A glutamate stood in the middle of the binding site, a lone charge with a methionine-rich patch on one side and a run of asparagines on the other. It belonged to the target, a chemotaxis phosphatase CheX-like domain-containing protein from Negativicutes, against which variants of an 85-residue minibinder were ranked. All structures and outcomes here were computed, reflecting a model's assessment of the interface rather than any measurement of binding.

Target sequence: MDASFVNPFIAAISSVLPQLGFKTVERTKVFPKDQYIEALGVTINVGLANQVTGNVVFNMTVEAARGLSSTIMMGAAVNQLDSMAQSALCEMANMVAANAANALNNEGMAIQLAPPALSQSTSQFKVCNGSCIVFEMLADNQPFQIGIGVN

Starting binder: MEKLKEEIKELIKELEEGNPAKKGSPGMDYFREKLKKMEKIKNPKDLLLFLRFLAISVINSALDGSKVKKEAEEFLKEVKKLAAQ

Computed backbone of the complex, before any changes:
């Protein structure tokens, strides 16, 4: 998978998350995977369509999801991942994907996004039909992964 | 709350009109879908959170230095202030 396709997503994380209240955003690790990632408790999938097909998957523990959603909700306590916290995480995923898709469109690659789908699971998640790339991220010391795969 | 809904609708309209490349584009479909979702939100606290997200999306889509970007930044400040009360 070409770096020109994945870099807009990483740039989008670095652009969008500070606007949502995160003070630090770091990439800690990058590695290839087969078509599967291990769901850590919470996944948010944004499907890709039009010129490419595939998925962008945000993957995190329930504990990290609570911390991330708390920041997005301006420091509100998140004791359980209720519908409001889940909506906040879905909108974060949607904003990151939309920002990246806009950048790709400006480079001549038209991409459409499916609505984000949040699941609470520890089963494997299929990202694409081939290999995917996984980025491990820290946002205000809350860890999450972003898995990117195209078919 | 109706005033805020009308303000964000106007910002999205200005975003599309201020950039001919965006007229009818897939990027504007994103905003149209979000406006439909906005109209279904009845809880004021949930609406303020959603408006904050929508304002950020307008800011990110707007051309640097544009009027609509500056207006969206001011709208975001207002929404954050109301959400903190």
């Amino acid at each position: 998978m070409d770096a020109s396709f994945v870099n807009p997503f990483i740039a989008a994380i670095s652009s969008v998350l500070p606007q949502l209240g995160f003070k630090t955003v770091e990439r800690t690790k990058v590695f290839p995977k087969d078509q599967y990632i291990e769901a850590l408790g919470v996944t948010i999938n944004v499907g890709l369509a039009n010129q490419v097909t595939g998925n962008v998957v945000f993957n995190m523990t329930v504990e990290a999801a609570r911390g991330l959603s708390s920041t997005i909700m301006m420091g509100a306590a998140v004791n359980q991942l209720d519908s409001m916290a889940q909506s906040a995480l879905c909108e974060m995923a949607n904003m990151v994907a939309a920002n990246a898709a806009n950048a790709l469109n400006n480079e001549g690659m038209a991409i459409q996004l499916a609505p984000p789908a949040l699941s609470q699971s520890t089963s494997q998640f299929k990202v694409c039909n081939g290999s995917c790339i996984v980025f491990e991220m820290l946002a205000d010391n809350q860890p999450f992964q972003i898995g990117i795969g195209v078919n | 709350m109706e005033k805020l809904k009308e303000e964000i609708k106007e910002l999205i309209k200005e975003l599309e009109e201020g950039n001919p490349a965006k007229k009818g584009s897939p990027g504007m479909d994103y905003f149209r879908e979000k406006l439909k979702k906005m109209e279904k939100i009845k809880n004021p606290k949930d609406l303020l959170l959603f408006l904050r997200f929508l304002a950020i999306s307008v800011i990110n889509s707007a051309l640097d230095g544009s009027k609509v970007k500056k207006e969206a930044e001011e709208f975001l400040k207002e929404v954050k202030k109301l959400a903190a009360q």

In the starting complex, K34 and K37 on binder helix 2 formed salt bridges with that glutamate, E91, while binder Y30 lay against target N94 and A98. Binder helix 3 supplied the rest. Its D46 and L49 met target M84, R52 reached target I72 and M74, F53 and I56 flanked target M95, and N60 hydrogen-bonded to target Q19. Each mutant was made from the running best, initially this design, and compared with it.

S61H, on binder helix 3, came out ahead in the prediction. Serine had made no lasting contact, whereas histidine hydrogen-bonded to target N94, rested on A98 and bonded through its backbone to N102. The binder shifted, and its N60 gained bonds to target N99 and N102 while its F53 lost some packing. The longer polar side chain probably bridged a gap that serine could not. This mutant became the running best.

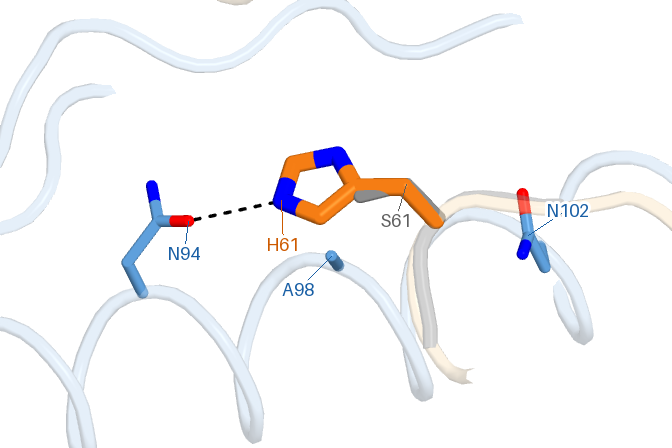
S61H beside target N94, A98 and N102 (blue), with the old side chain gray, the new one orange and the old binder laid onto the new pose. These views use one predicted model apiece and draw its polar contacts as dashes; a bond that most other predictions lack is treated as absent in the text.

The pair N60S and L63H was computed to be unfavorable and was dropped. Serine at 60 still bonded to target N99 but no longer to Q19 or N102, and histidine in the loop after helix 3 lost the leucine's faint contacts. As the pose shifted, binder H61 also gave up its bond to target N94. Serine may have been too short to link the target's amides.

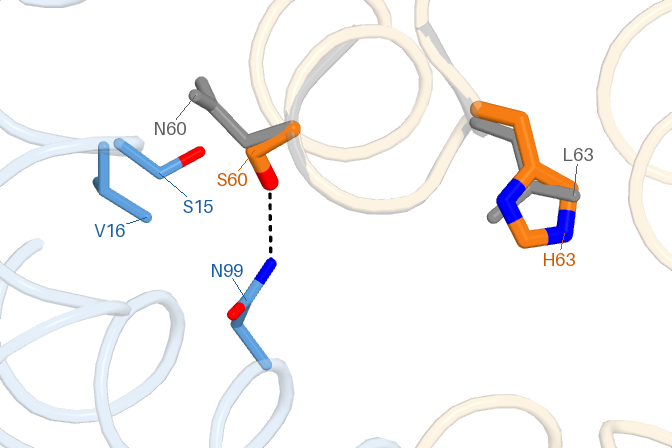
N60S and L63H with target S15, V16 and N99, the old binder laid onto the new pose.

Two mutations in that same binder loop, A62T and D64N, came out behind in the prediction. Threonine preserved the backbone bond to target N102, while asparagine lost the aspartate's glancing contact with target N106. These small differences did not explain the result, and neither mutation was kept.

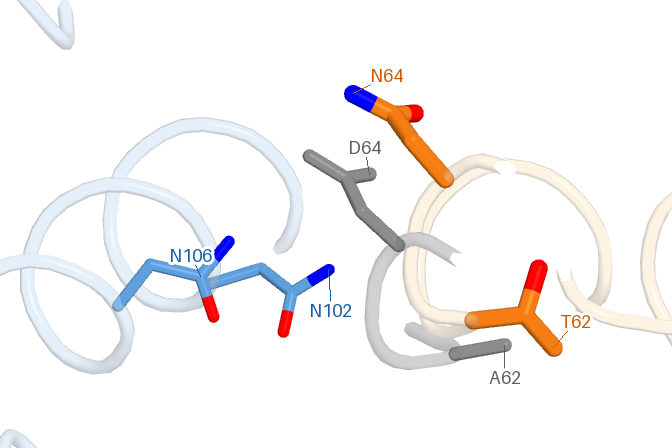
A62T and D64N near target N102 and N106.

Combining G27W on helix 2 with R52A on helix 3 was computed to be strongly unfavorable. Glycine had grazed target L113 and arginine had lain along target M74, but the mutant could not be placed reliably, so its contacts were unknown. Crowding by the indole and loss of the long arginine were both plausible causes.

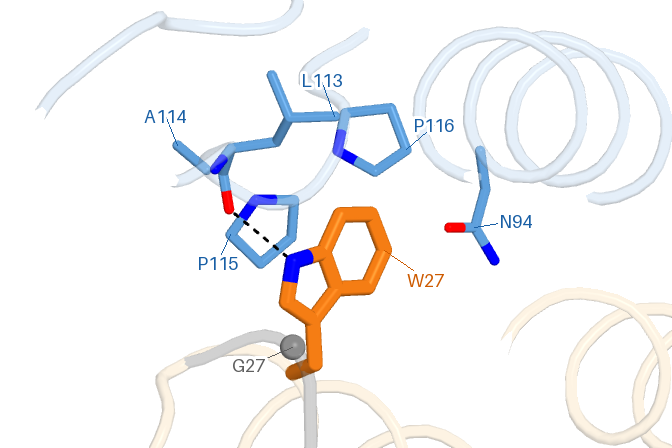
G27W with target N94, L113, A114, P115 and P116.

The mutant carrying K9V, G27L and H61M came out ahead in the prediction. Position 9, on helix 1, had no regular partner before or after. Leucine at 27 brushed target N94 and the stretch from L113 to P116, and binder P26 and Y30 settled against target P115. Methionine at 61 retained the contacts with target A98 and N102 but lacked the bond to N94. Added nonpolar contact may have outweighed that loss, though no single mutation could be credited. All three were carried forward.

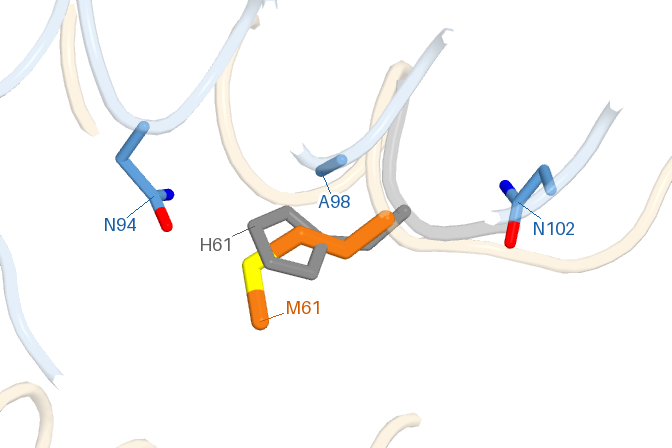
H61M beside target N94, A98 and N102.

F53I, in the middle of helix 3, was computed to be favorable by a wide margin. Phenylalanine had pressed against target I72, M73 and A88; isoleucine sat against I72 and E91. Binder Y30 lost its packing with target E91, and binder R52 a bond to the backbone of target Q19, so extra contact was not the explanation. A compact, branched hydrocarbon perhaps fitted this spot better than a rigid ring. The mutation joined the running best.

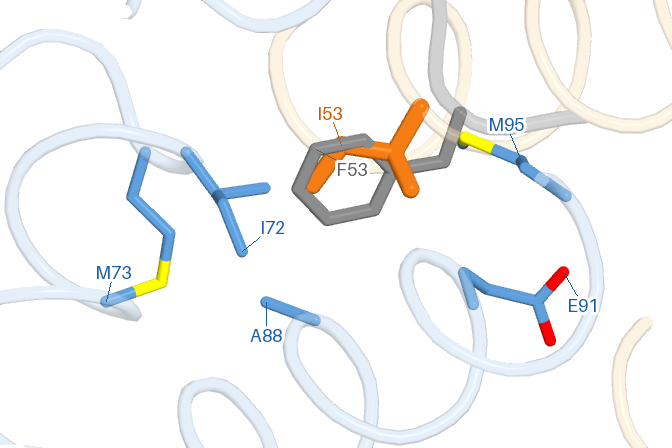
F53I among target I72, M73, A88, E91 and M95.

Farther along helix 3, I59Q came out far behind in the prediction. Isoleucine had only skimmed target Q19, and glutamine found no stable partner. Some packing was gained elsewhere, but binder I56 lost its contact with target Q19 and binder M61 its backbone bond to target N102. The isoleucine may have helped to position its neighbors, although the contacts left the size of the effect unexplained. I59 stayed.

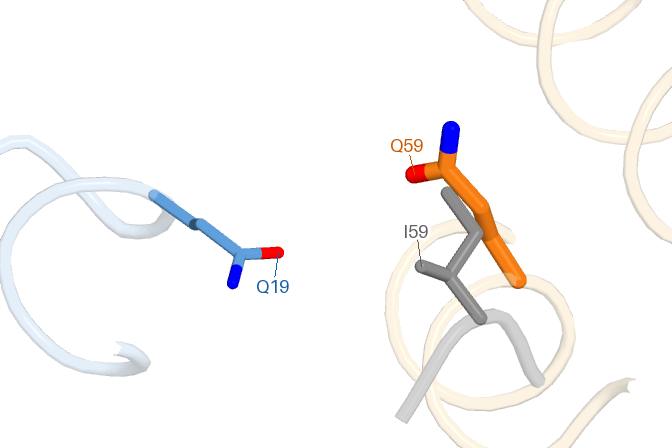
I59Q near target Q19.

Together, I53T, L54D and L63K were computed to be highly unfavorable. Threonine hydrogen-bonded to target E91 and touched M95 but left I72, while positions 54 and 63 lost their light contacts. The binder moved, taking its P26 and Y30 off target P115. Replacing two hydrophobic helix residues with polar ones, including an acid near target E91, probably cost more than the new bond returned. The set was discarded.

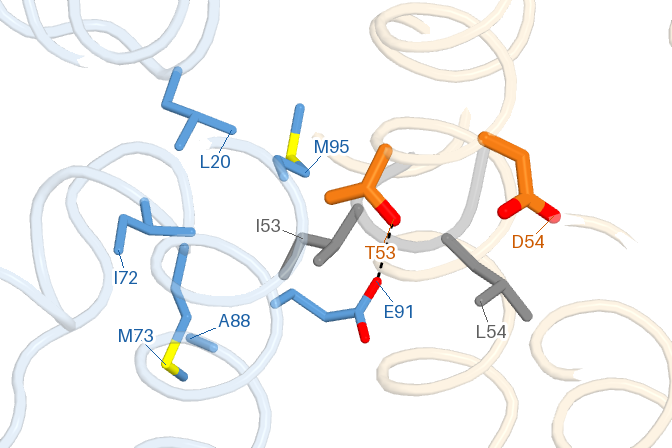
I53T and L54D with target L20, I72, M73, A88, E91 and M95.

With L49I and M61H, both on helix 3, the design came out ahead in the prediction. Isoleucine met the same target methionines as leucine had: M73, M74 and M84. The returning histidine restored the hydrogen bond to target N94 and lay against both N94 and A98, and binder R52 gained bonds to the backbone of target Q19 and L20. The histidine's bond offered a plausible reason, but the two effects were not separated. Both mutations entered the running best.

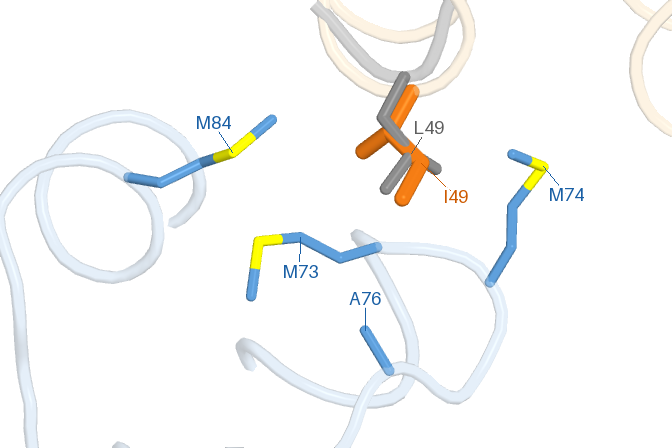
L49I beside target M73, M74, A76 and M84.

S57R, on helix 3, was computed to be very unfavorable. Serine had hydrogen-bonded to target E91 and nestled against M95; arginine kept the latter contact and made a salt bridge with E91. The pose shifted, however, and binder A21 lost its backbone bond to target Q112, while binder P26 and Y30 parted from target P115. Making room for the long side chain apparently outweighed the matching charge, and serine was retained.

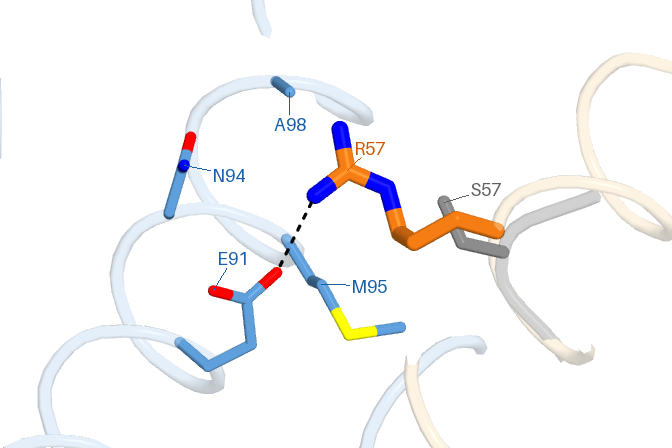
S57R with target E91, N94, M95 and A98, the old binder laid onto the new pose.

The helix 3 double mutant R52E and N60S came out far behind in the prediction. Glutamate still lay on target M74 but could not replace the arginine's hydrogen bonds to the backbone of target Q19, L20 and I72, since a carboxylate has no hydrogen to offer a carbonyl. Serine stayed against target M95 but lost the bonds to Q19, N99 and N102. Either loss could have accounted for the decline.

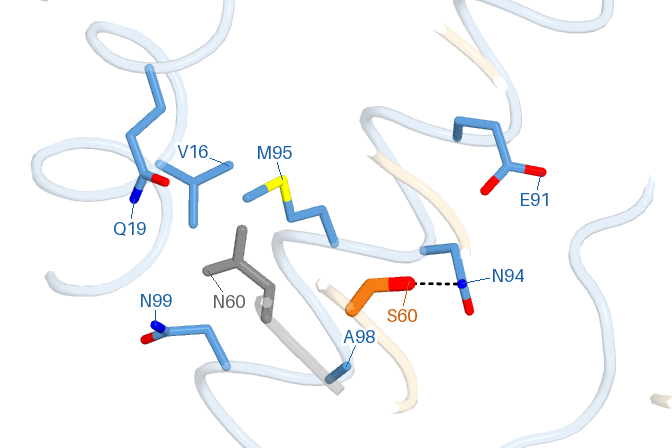
N60S with target V16, Q19, M95 and N99 among its surroundings.

On helix 2, L27N was computed to be sharply unfavorable. In place of the leucine's light, scattered contacts, asparagine leaned on target L113 and bonded to its backbone. Meanwhile binder A21 lost its bond to target Q112, and binder H61 its packing against target N94. An amide must shed water to enter an interface, and the new bond may not have repaid that cost. Leucine remained.

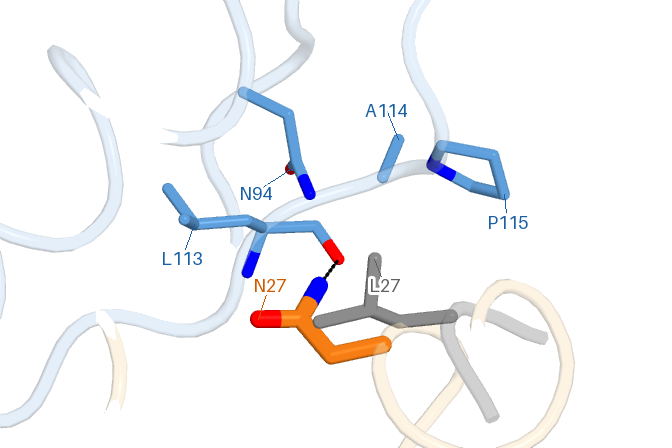
L27N near target N94, L113, A114 and P115.

I53Y, N60D and D64F, made together, came out far behind in the prediction. The original residues had provided packing around target I72, bonds to target Q19 and N99, and a bond to target N106, respectively. No trustworthy arrangement emerged for the mutant, so the effects of added bulk and altered charge could not be traced to particular contacts.

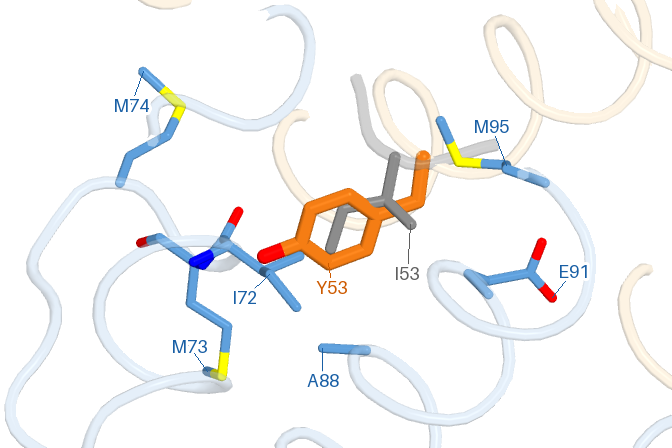
I53Y among target I72, M73, M74, A88, E91 and M95.

L27Y paired with D46P was computed to be strongly unfavorable. Tyrosine bonded to target N94 and spread over the stretch from L113 to P116, while proline, early in helix 3, retained only a trace of the aspartate's contact with target M84. Binder A21, P26 and I49 lost contacts with target Q112, P115 and M74, respectively. The ring may have displaced its neighbors, or the proline may have disturbed the helix. Neither was kept.

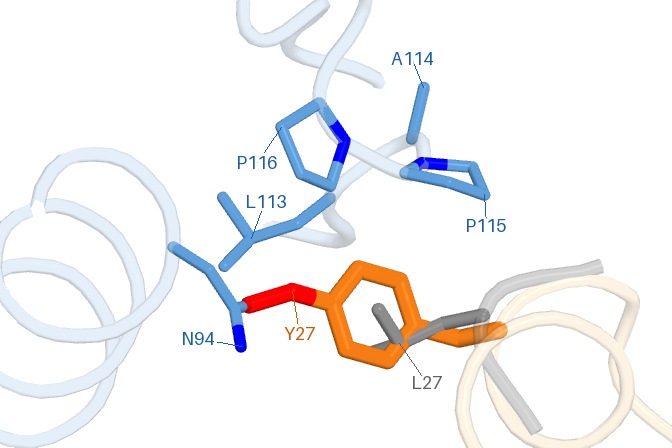
L27Y with target N94, L113, A114, P115 and P116.

The helix 2 mutation Y30R came out a long way behind in the prediction. Tyrosine had hydrogen-bonded to target E91 while lying against E91, P115 and P116. Arginine kept only the P115 contact and formed no salt bridge, and binder A21 and P26 lost their holds on the target. A flat ring tipped with a hydroxyl seemed better suited to the space between an acid and two prolines, so tyrosine stayed.

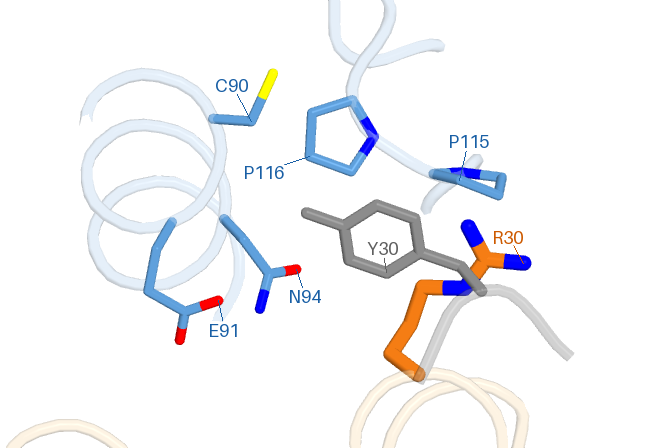
Y30R beside target C90, E91, N94, P115 and P116.

The combination of A21S, I53Y and S57L was computed to be unfavorable by a large margin. Serine, in the loop before helix 2, preserved the backbone bond to target Q112. Tyrosine touched target A88 and E91 but not I72, and leucine exchanged the serine's bond to target E91 for packing against N94, a contact that binder H61 lost. Excess bulk at 53 and 57 was a likely cause, consistent with the single mutations at those positions.

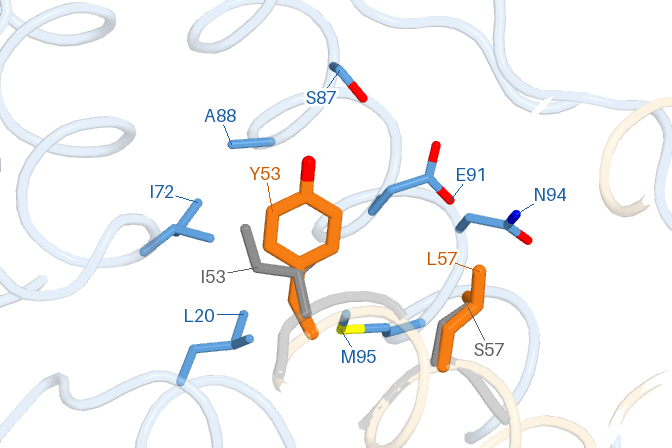
I53Y and S57L with target L20, I72, S87, A88, E91, N94 and M95.

The best design overall was therefore the mutant reached with L49I and M61H, which came out far ahead of the start in the prediction. It differed from the start by K9V, G27L, L49I, F53I and S61H.

Final binder: MEKLKEEIVELIKELEEGNPAKKGSPLMDYFREKLKKMEKIKNPKDLLIFLRILAISVINHALDGSKVKKEAEEFLKEVKKLAAQ

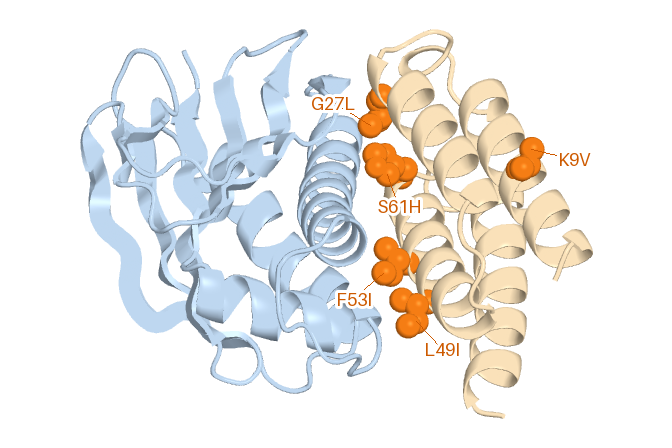
The final complex, with the target pale blue, the binder pale orange and the side chains that differ from the start shown as orange spheres.

The predictions favored a binder whose helix 3 ran from the target's methionine patch to its asparagines. On the nonpolar side they favored aliphatic side chains, most clearly isoleucine at binder position 53 against target I72, A88 and E91, accompanied by binder I49 and I56. Polar partners completed the helix: R52 for the target backbone, a small S57 for target E91, N60 for target Q19 and N99, and H61 for target N94. The case for R52 and N60 rested on combined mutations only. On helix 2, the preferred arrangement had Y30 spanning target E91 and the prolines, K34 supplying the salt bridge, and a lightly touching leucine at 27.

The predictions disfavored bulky side chains at binder positions 53 and 57, amides in place of L27 or I59, and arginine at 30 or 57 despite the nearby acid. A new hydrogen bond or salt bridge repeatedly failed to help when the binder also lost its contacts with target Q112 or P115, so the favored side chains were those that suited their own spot and left that edge of the interface in place.